# Reading a helical target one mutation at a time

Asp69 is a good place to start. It is an acidic residue on a helix of the target, and close to it lie the greasy side chain of Ile68 and the small polar one of Ser65. A binder here has to satisfy charge, grease and polarity within a few residues of one another.

The target is methyl-accepting chemotaxis protein II, the aspartate sensor-receptor from Enterobacterales, which helps bacteria steer by chemical signals. The binder is a 93-residue minibinder whose two helices lie against the target's helices. Every structure and every verdict below is computed; none has been measured.

Target sequence: MRNLASRSAQAAKEIKALIEDSVSRVDTGSVLVESAGETMTDIVNAVTRVTDIMGEIASASDEQSRGIDQVALAVSEMDRVTQQNASLVQESAAAAARAGRAGQPSDPGGIGFPPGIATAGGK

Starting binder sequence: SNPSGESLEEQRERVEEVKERLRERVKENYERLEKNQDKLLKLKESAAEYAEAYPTPEVAKFKEERTKRADELYEKAERLRKQSREQRKQLDN

At the start, the binder's Arg32 is modelled in a salt bridge with the target's Asp69, and its Arg25 in another with Asp62. Leucines along binder helix 1 pack on target residues such as Met54, Ile68, Val75 and Met78. On helix 2, Gln83 and Ser84 hydrogen-bond to Gln64.

Each candidate below is compared with the reference, meaning the best design so far. Try to answer each question before reading on.

## Val26Lys/Ala70Gly/Gln83Met

Q: Helix 1 gains a positive charge at 26, while helix 2 loses a methyl group at 70 and trades an amide for a thioether at 83. What follows?

A: The candidate is computed to be unfavorable, so the reference stays as it is. Val26 only grazes the target's Ile57 and Ala70 only grazes Met78, but Gln83 hydrogen-bonds to Gln64. The model settles on no reliable placement for the new side chains. Methionine cannot replace an amide's hydrogen bonding, which may contribute, though the three mutations are not separated.

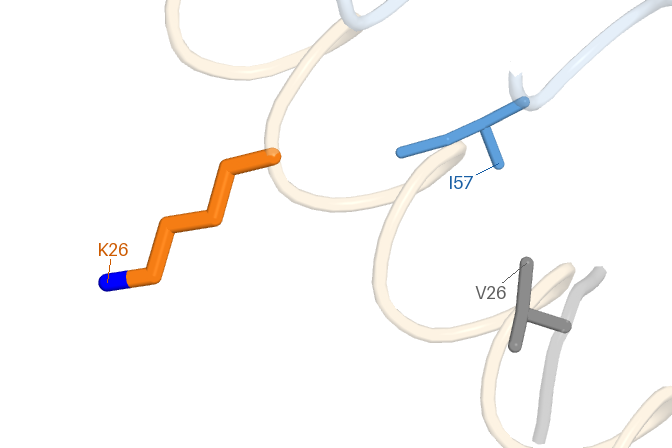
Val26Lys near the target's Ile57, with the old side chain gray, the new one orange and the target blue, the variant laid onto the earlier design's pose. Here and below, any dashes link polar atoms that lie close in one sampled model; the text follows the consensus of the predictions, so the two can differ.

## Leu43Tyr/Tyr50Ile

Q: Two helix 1 positions change: leucine becomes an aromatic with a hydroxyl, and tyrosine becomes a smaller aliphatic. Better or worse?

A: Predicted affinity is lower, and the reference is kept. Leu43 packs on the target's Met78 and Thr82, and Tyr50 on Pro114 and Ile117. The candidate's interface is not modelled with confidence, so no new contacts can be read. One possible reason is that tyrosine is bulkier and more polar than the leucine it replaces.

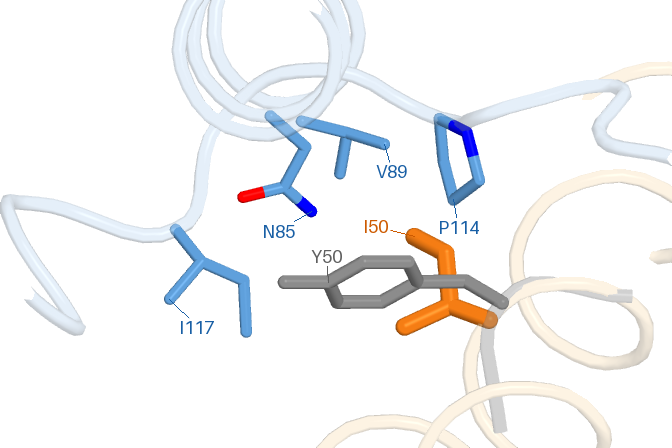
Tyr50Ile with the target's Asn85, Val89, Pro114 and Ile117, the variant laid onto the earlier design's pose.

## Tyr54Phe/Phe62Ile/Leu73Phe

Q: The loop residue 54 loses its hydroxyl, and helix 2 swaps an aromatic out at 62 and another in at 73. Does the balance move?

A: Predicted affinity is essentially unchanged, and the reference stays. Residue 54 goes from no lasting contact to packing on the target's Val89 and Ser92. Phe73 keeps Ala74 and adds Val71, while Ile62 loses a faint touch on Val81 and Asn85. The pose shifts: Leu43 gains Asp79 and Tyr50 loses Ile117. Gains and losses perhaps cancel.

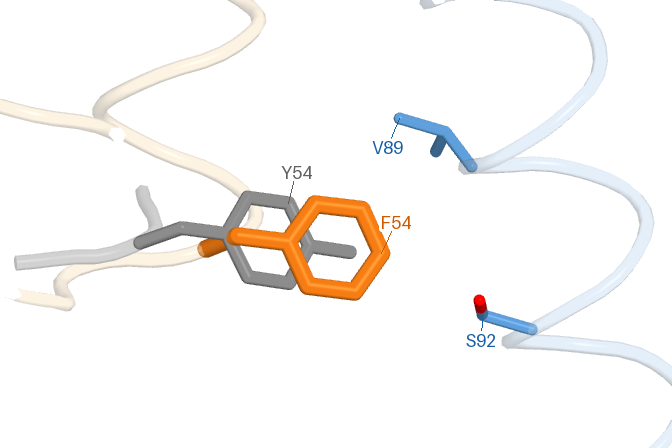
Tyr54Phe with the target's Val89 and Ser92.

## Arg12Glu/Glu49Lys

Q: Both mutations, on helix 1, reverse a charge, one in each direction. What does that do?

A: The modelled interaction gets weaker, so neither mutation is adopted. Arg12 merely brushes the target's Ile43, and Glu49 has no lasting contact at all. The candidate yields no dependable pose. These contacts do not explain the drop.

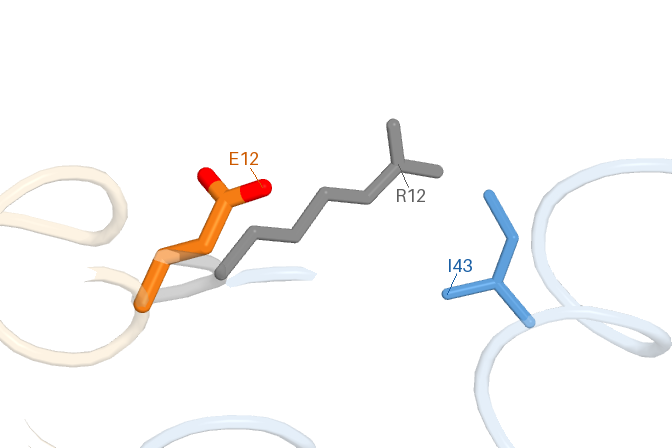
Arg12Glu near the target's Ile43, the variant laid onto the earlier design's pose.

## Asn36Ala/Gln87Ile

Q: Helix 1 gives up an amide for a methyl at 36, and helix 2 gives up an amide for a branched aliphatic at 87. Is grease an improvement?

A: No real change is predicted, and the reference stands. Ala36 keeps only light touches on the target's Val71 and Val75, where Asn36 packed on both and on Ala72. Ile87 reaches Ile57, Ala60, Ser61 and Gln64, but only faintly. As the pose shifts, Asn29 trades its hydrogen bond to Ser61 for ones to Gln64 and Ser65, Lys39 gains a salt bridge with Asp79, and Arg25 loses its hydrogen bond to the backbone of Ala58. The mixed changes may offset one another.

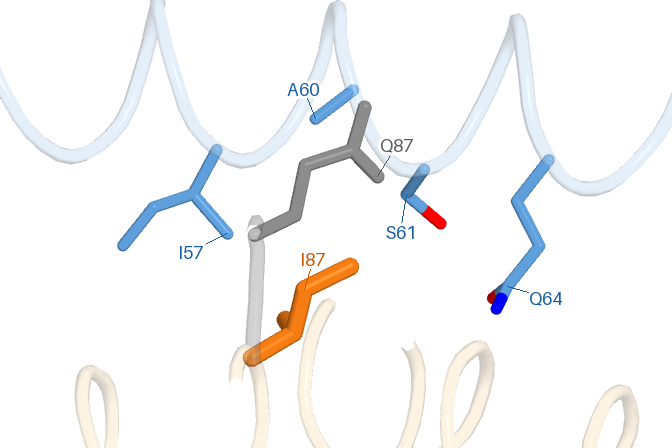
Gln87Ile with the target's Ile57, Ala60, Ser61 and Gln64.

## Lys39Leu/Tyr50Asn/Gln87Trp

Q: On helix 1, a lysine becomes leucine and a tyrosine becomes asparagine; on helix 2, a glutamine becomes tryptophan. Where does this land?

A: This candidate is predicted to boost binding, and all three mutations pass into the reference. Trp87 packs on the target's Ile57, Ala60, Ser61 and Gln64, where Gln87 packed on Ile57 alone. Leu39 still packs on Val75. Asn50 gives up Pro114 and Ile117 for light touches on Ala86 and Val89. Elsewhere, Leu40 gains Met78, Leu43 gains Asp79, and Asn29 swaps Ser61 for Gln64 as its hydrogen-bonding partner. The large aromatic surface of tryptophan plausibly helps, but the mutations arrive together.

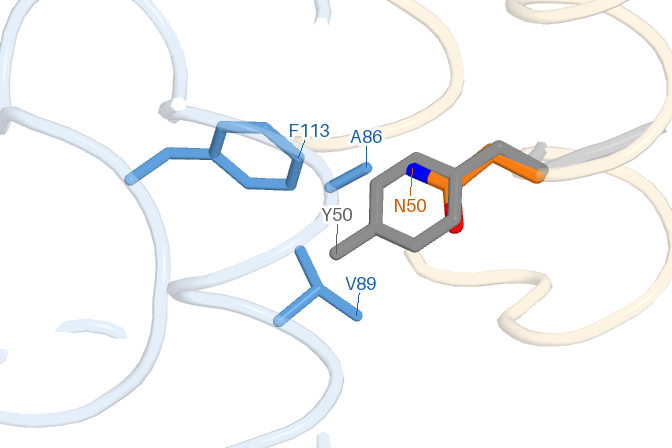
Tyr50Asn with the target's Ala86, Val89 and Phe113, the old binder laid onto the new pose.

## Val15Ile/Leu39Lys/Ser46Gln

Q: All on helix 1, valine grows by one carbon, residue 39 returns to lysine, and serine lengthens to glutamine. Help or harm?

A: It is expected to help, and the reference now carries Ile15, Lys39 and Gln46. Ile15 packs on the target's Met54, which Val15 only grazed along with Thr51. Gln46 packs on Thr82, which Ser46 hardly reached. Lys39 keeps the packing on Val75 that Leu39 had. The longer side chains at 15 and 46 may account for the added contact, though their separate effects are unknown.

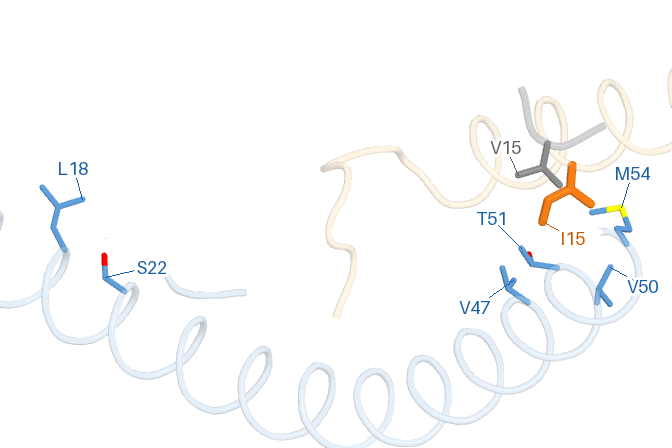
Val15Ile with the target's Leu18, Ser22, Val47, Val50, Thr51 and Met54.

## Lys19Leu/Val26Leu/Arg66Leu

Q: Three leucines go in, two on helix 1 and one on helix 2, and two positive charges go out. Does more grease pay?

A: The candidate is computed to be strongly unfavorable, and the reference is unchanged. Locally little is lost: Leu19 still packs on the target's Met54, Leu26 lightly touches Ser61 and Gln64 instead of Ile57, and Leu66 packs on Met78, which Arg66 only skimmed along with Thr82. But the pose shifts, and Asn29 loses its hydrogen bond to the backbone of Ser61, Asn50 its packing on Ala86, and Val59 its packing on Phe113. Those distant losses may outweigh the local gain.

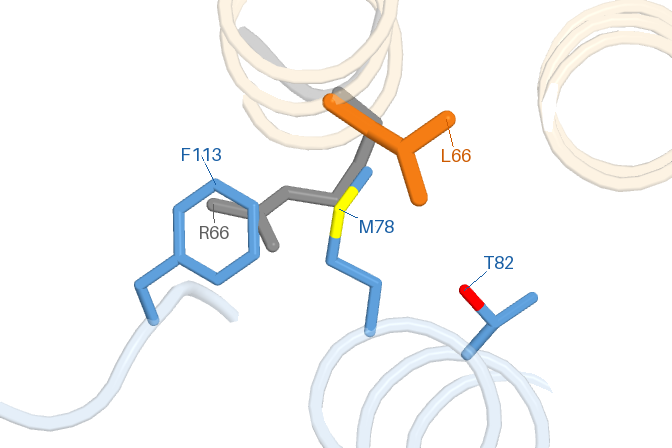
Arg66Leu with the target's Met78, Thr82 and Phe113, the old binder laid onto the new pose.

## Arg32Lys/Leu40Ala/Glu58Met

Q: Helix 1 swaps one positive residue for another at 32 and shrinks a leucine at 40; helix 2 loses a negative charge at 58. How much does it matter?

A: Predicted affinity is far lower, so the reference holds. Lys32 still packs on the target's Ile68 but loses both the hydrogen bond to Ser65 and the salt bridge with Asp69. Ala40 only skims Val75 and Met78, on which Leu40 packed. Met58 gains Leu88 in place of a faint touch on Phe113. Losing the charge pairing and the leucine's nonpolar bulk could both contribute.

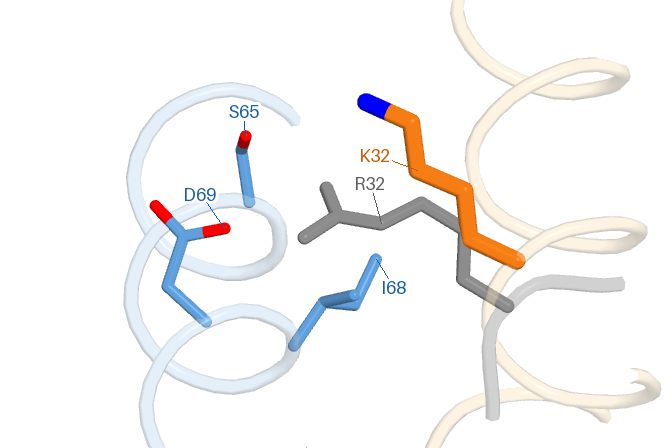
Arg32Lys with the target's Ser65, Ile68 and Asp69.

## Asn29Asp/Lys39Leu

Q: On helix 1, a neutral amide becomes a negative acid, and residue 39 is leucine once more. What now?

A: The modelled interaction gets much weaker, and neither mutation is kept. Asn29 hydrogen-bonds to the target's Gln64 and to the backbone of Ser61, and packs on Ile68; Lys39 packs on Val75. The candidate has no trustworthy pose to compare. Leucine at 39 already featured in an improved candidate, so the new negative charge at 29 is the likelier suspect, without being proven.

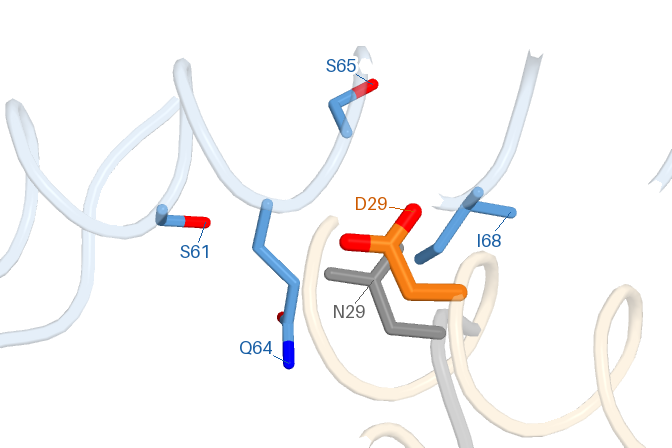
Asn29Asp with the target's Ser61, Gln64, Ser65 and Ile68.

## Asn36Leu/Leu43Tyr/Asn50Tyr

Q: Three helix 1 positions grow: an amide becomes leucine, a leucine becomes tyrosine, and residue 50 is tyrosine again. Is bigger better?

A: This candidate is expected to hurt, and the reference remains. Leu36 packs on the target's Val71, Ala72 and Val75, exactly as Asn36 does. Tyr43 keeps Met78 but drops Asp79 and Thr82. Tyr50 keeps Ala86 but loses the hydrogen bond to Asn85. Tyr54 also loses Ala93, and Val59 loses Phe113. The extra bulk may fit poorly, but no single mutation can be blamed.

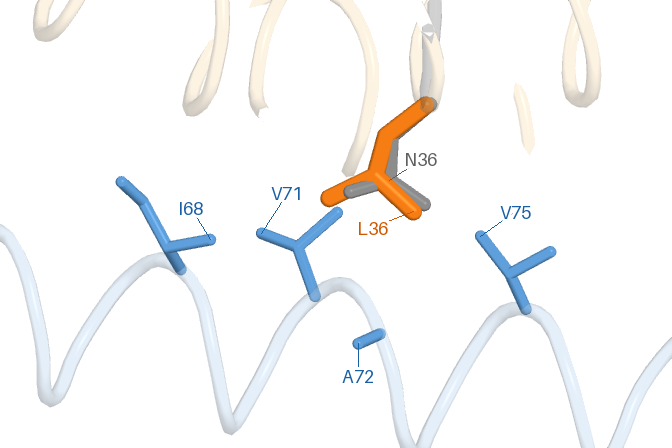
Asn36Leu with the target's Ile68, Val71, Ala72 and Val75, the old binder laid onto the new pose.

## Arg32Tyr/Leu33Lys/Ala47Glu

Q: On helix 1, a positive residue becomes aromatic, its greasy neighbor becomes positive, and a small alanine becomes negative. Does the interface cope?

A: It is predicted to diminish binding greatly; the reference keeps its residues. Arg32 supplies the salt bridge with the target's Asp69, a hydrogen bond to Ser65 and packing on Ile68. Leu33 also packs on Ile68, and Ala47 barely meets Thr82. No confident arrangement emerges for the replacements. Tyrosine lacks the positive charge that pairs with Asp69, which may be part of the cause.

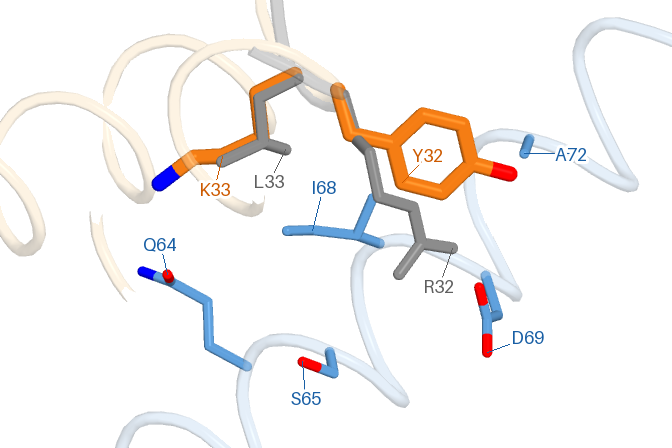
Arg32Tyr/Leu33Lys with the target's Gln64, Ser65, Ile68, Asp69 and Ala72.

## Asn29Asp/Tyr54Lys/Trp87Gln

Q: Aspartate is tried again at 29 on helix 1, the loop tyrosine becomes lysine, and helix 2 returns to glutamine at 87. What is the verdict?

A: The candidate is computed to be highly unfavorable, and the reference does not move. Tyr54 packs on the target's Val89, Ser92, Ala93 and Phe113, and Trp87 on Ile57, Ala60, Ser61 and Gln64. Asn29 makes its two hydrogen bonds and packs on Ile68. The new interface cannot be modelled reliably. Removing two aromatic side chains may cost packing, but the added charges are confounded with that loss.

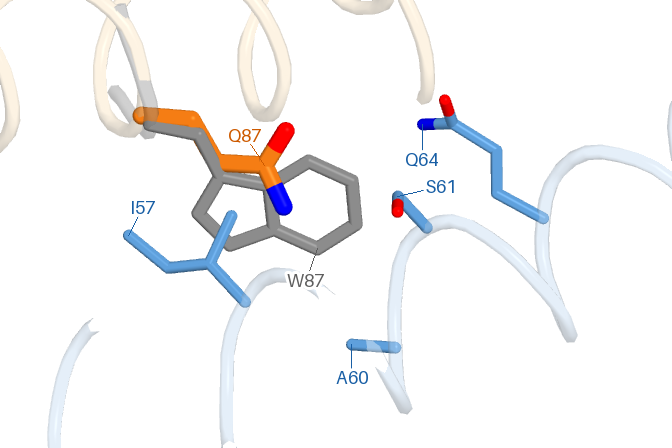
Trp87Gln with the target's Ile57, Ala60, Ser61 and Gln64, the variant laid onto the earlier design's pose.

## Leu43Ile/Ala53Leu

Q: Both mutations sit on helix 1: one reshapes an aliphatic side chain, the other enlarges one. What do they do?

A: Predicted affinity is higher, and the reference takes on Ile43 and Leu53. Ile43 keeps the target's Met78, Asp79 and Thr82. Leu53 packs on Val89, Gln90 and Ala93, where Ala53 scarcely met Val89. Asn29 also gains packing on Ser65, and Gln46 on Ala86. The larger nonpolar side chain at 53 is a plausible source of the gain, though it is not tested alone.

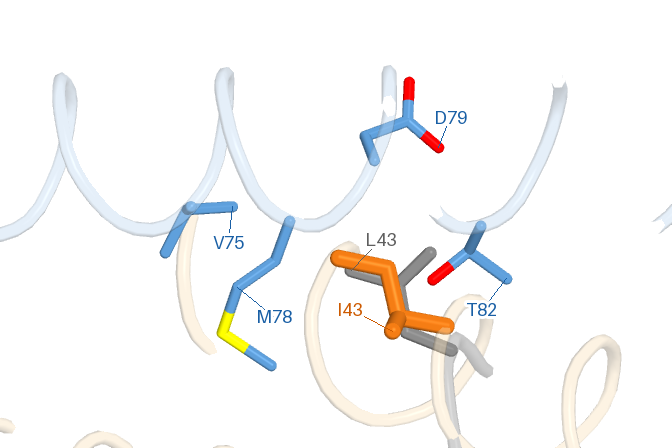
Leu43Ile with the target's Val75, Met78, Asp79 and Thr82.

## Tyr54Asn/Lys76Phe/Trp87Thr

Q: The loop and helix 2 each lose an aromatic, at 54 and 87, while helix 2 gains one at 76. Is that an even trade?

A: The modelled interaction gets weaker, so the reference stays put. Asn54 keeps the target's Val89 but loses Ser92, Ala93 and Phe113. Thr87 keeps Ile57 but loses Ala60, Ser61 and Gln64. Phe76 retains Val71 and adds Gly67, and Leu80 gains Gly67 too. Asn29 loses its hydrogen bond to Gln64, and Leu53 loses Gln90 and Ala93. Smaller side chains at 54 and 87 probably cover less of the target than Phe76 recovers.

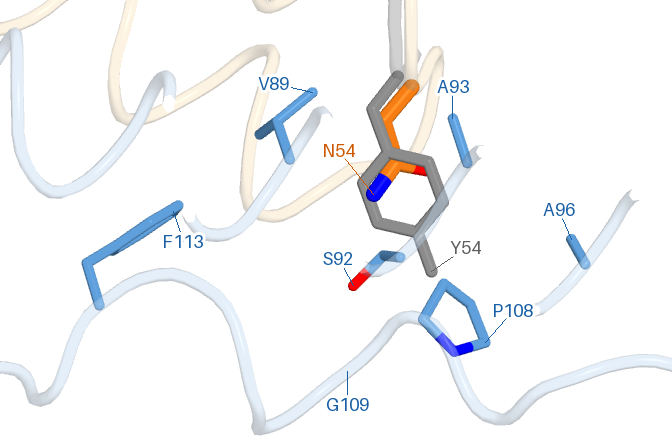
Tyr54Asn with the target's Val89, Ser92, Ala93, Ala96, Pro108, Gly109 and Phe113.

## Gln46Ala/Glu58Met

Q: Helix 1 loses a long amide at 46, and helix 2 again trades its acid for methionine at 58. What happens?

A: A large loss of affinity is predicted, and the reference is retained. Gln46 packs on the target's Thr82 and Ala86; Ala46 only grazes Gln64. Glu58 packs on Thr119, whereas Met58 finds no lasting partner. The whole pose differs, so local contacts alone cannot explain the result.

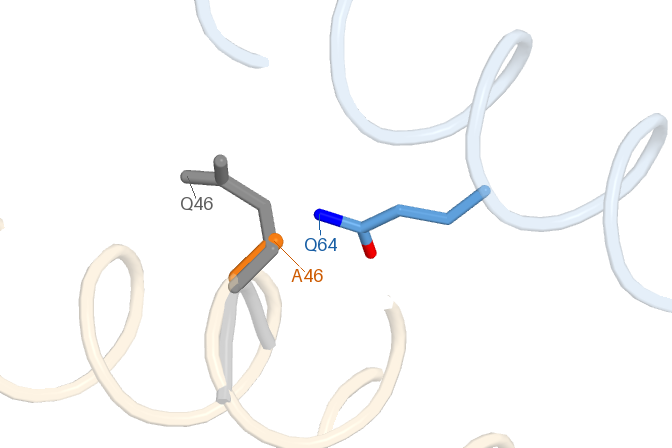
Gln46Ala near the target's Gln64, the old binder laid onto the new pose.

## The design that comes out ahead

The best design is the reference with Val15Ile, Leu43Ile, Ser46Gln, Tyr50Asn, Ala53Leu and Gln87Trp relative to the start. Its predicted affinity is far higher than the starting binder's, and its interface is modelled with confidence.

Final binder sequence: SNPSGESLEEQRERIEEVKERLRERVKENYERLEKNQDKLLKIKEQAAENAELYPTPEVAKFKEERTKRADELYEKAERLRKQSREWRKQLDN

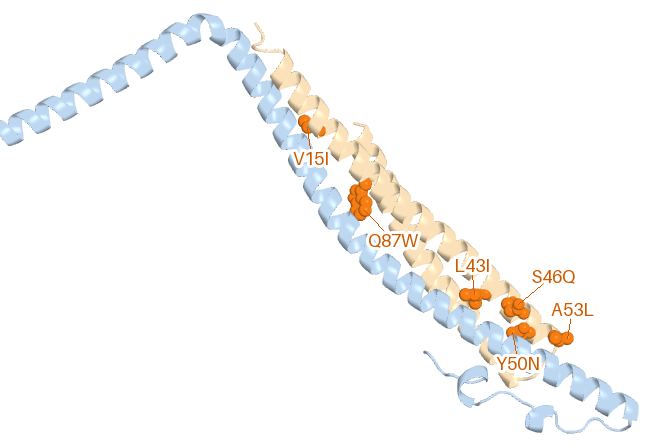
The whole final complex, target pale blue and binder pale orange, with the side chains that differ from the start as orange spheres.

## What this target wants from a binder

The predictions favor a positive, hydrogen-bonding arginine at binder position 32, facing the target's Asp69, Ser65 and Ile68. Lysine and tyrosine there both appear in much weaker candidates, always with other mutations. Nearby, a neutral asparagine at 29 suits Ser61 and Gln64; both candidates with aspartate fare far worse.

Along helix 1, aliphatic side chains suit positions 40, 43 and 53, which meet Met78, Thr82 and Val89 among others. Tyrosine at 43 appears only in weaker candidates. Glutamine at 46 and asparagine at 50 belong to the best design, while position 39 accepts lysine or leucine in improved candidates.

Broad aromatics look useful at 87, against Ile57 through Gln64, and at 54, against Val89 and Phe113. Smaller or charged replacements at 54 accompany losses, although phenylalanine there came in a candidate that was neutral overall.

What the predictions advise against is negative charge at 29, loss of arginine at 32, and leucine added wherever there is room. Because nearly every candidate combines mutations, these are preferences to test one at a time, not settled rules.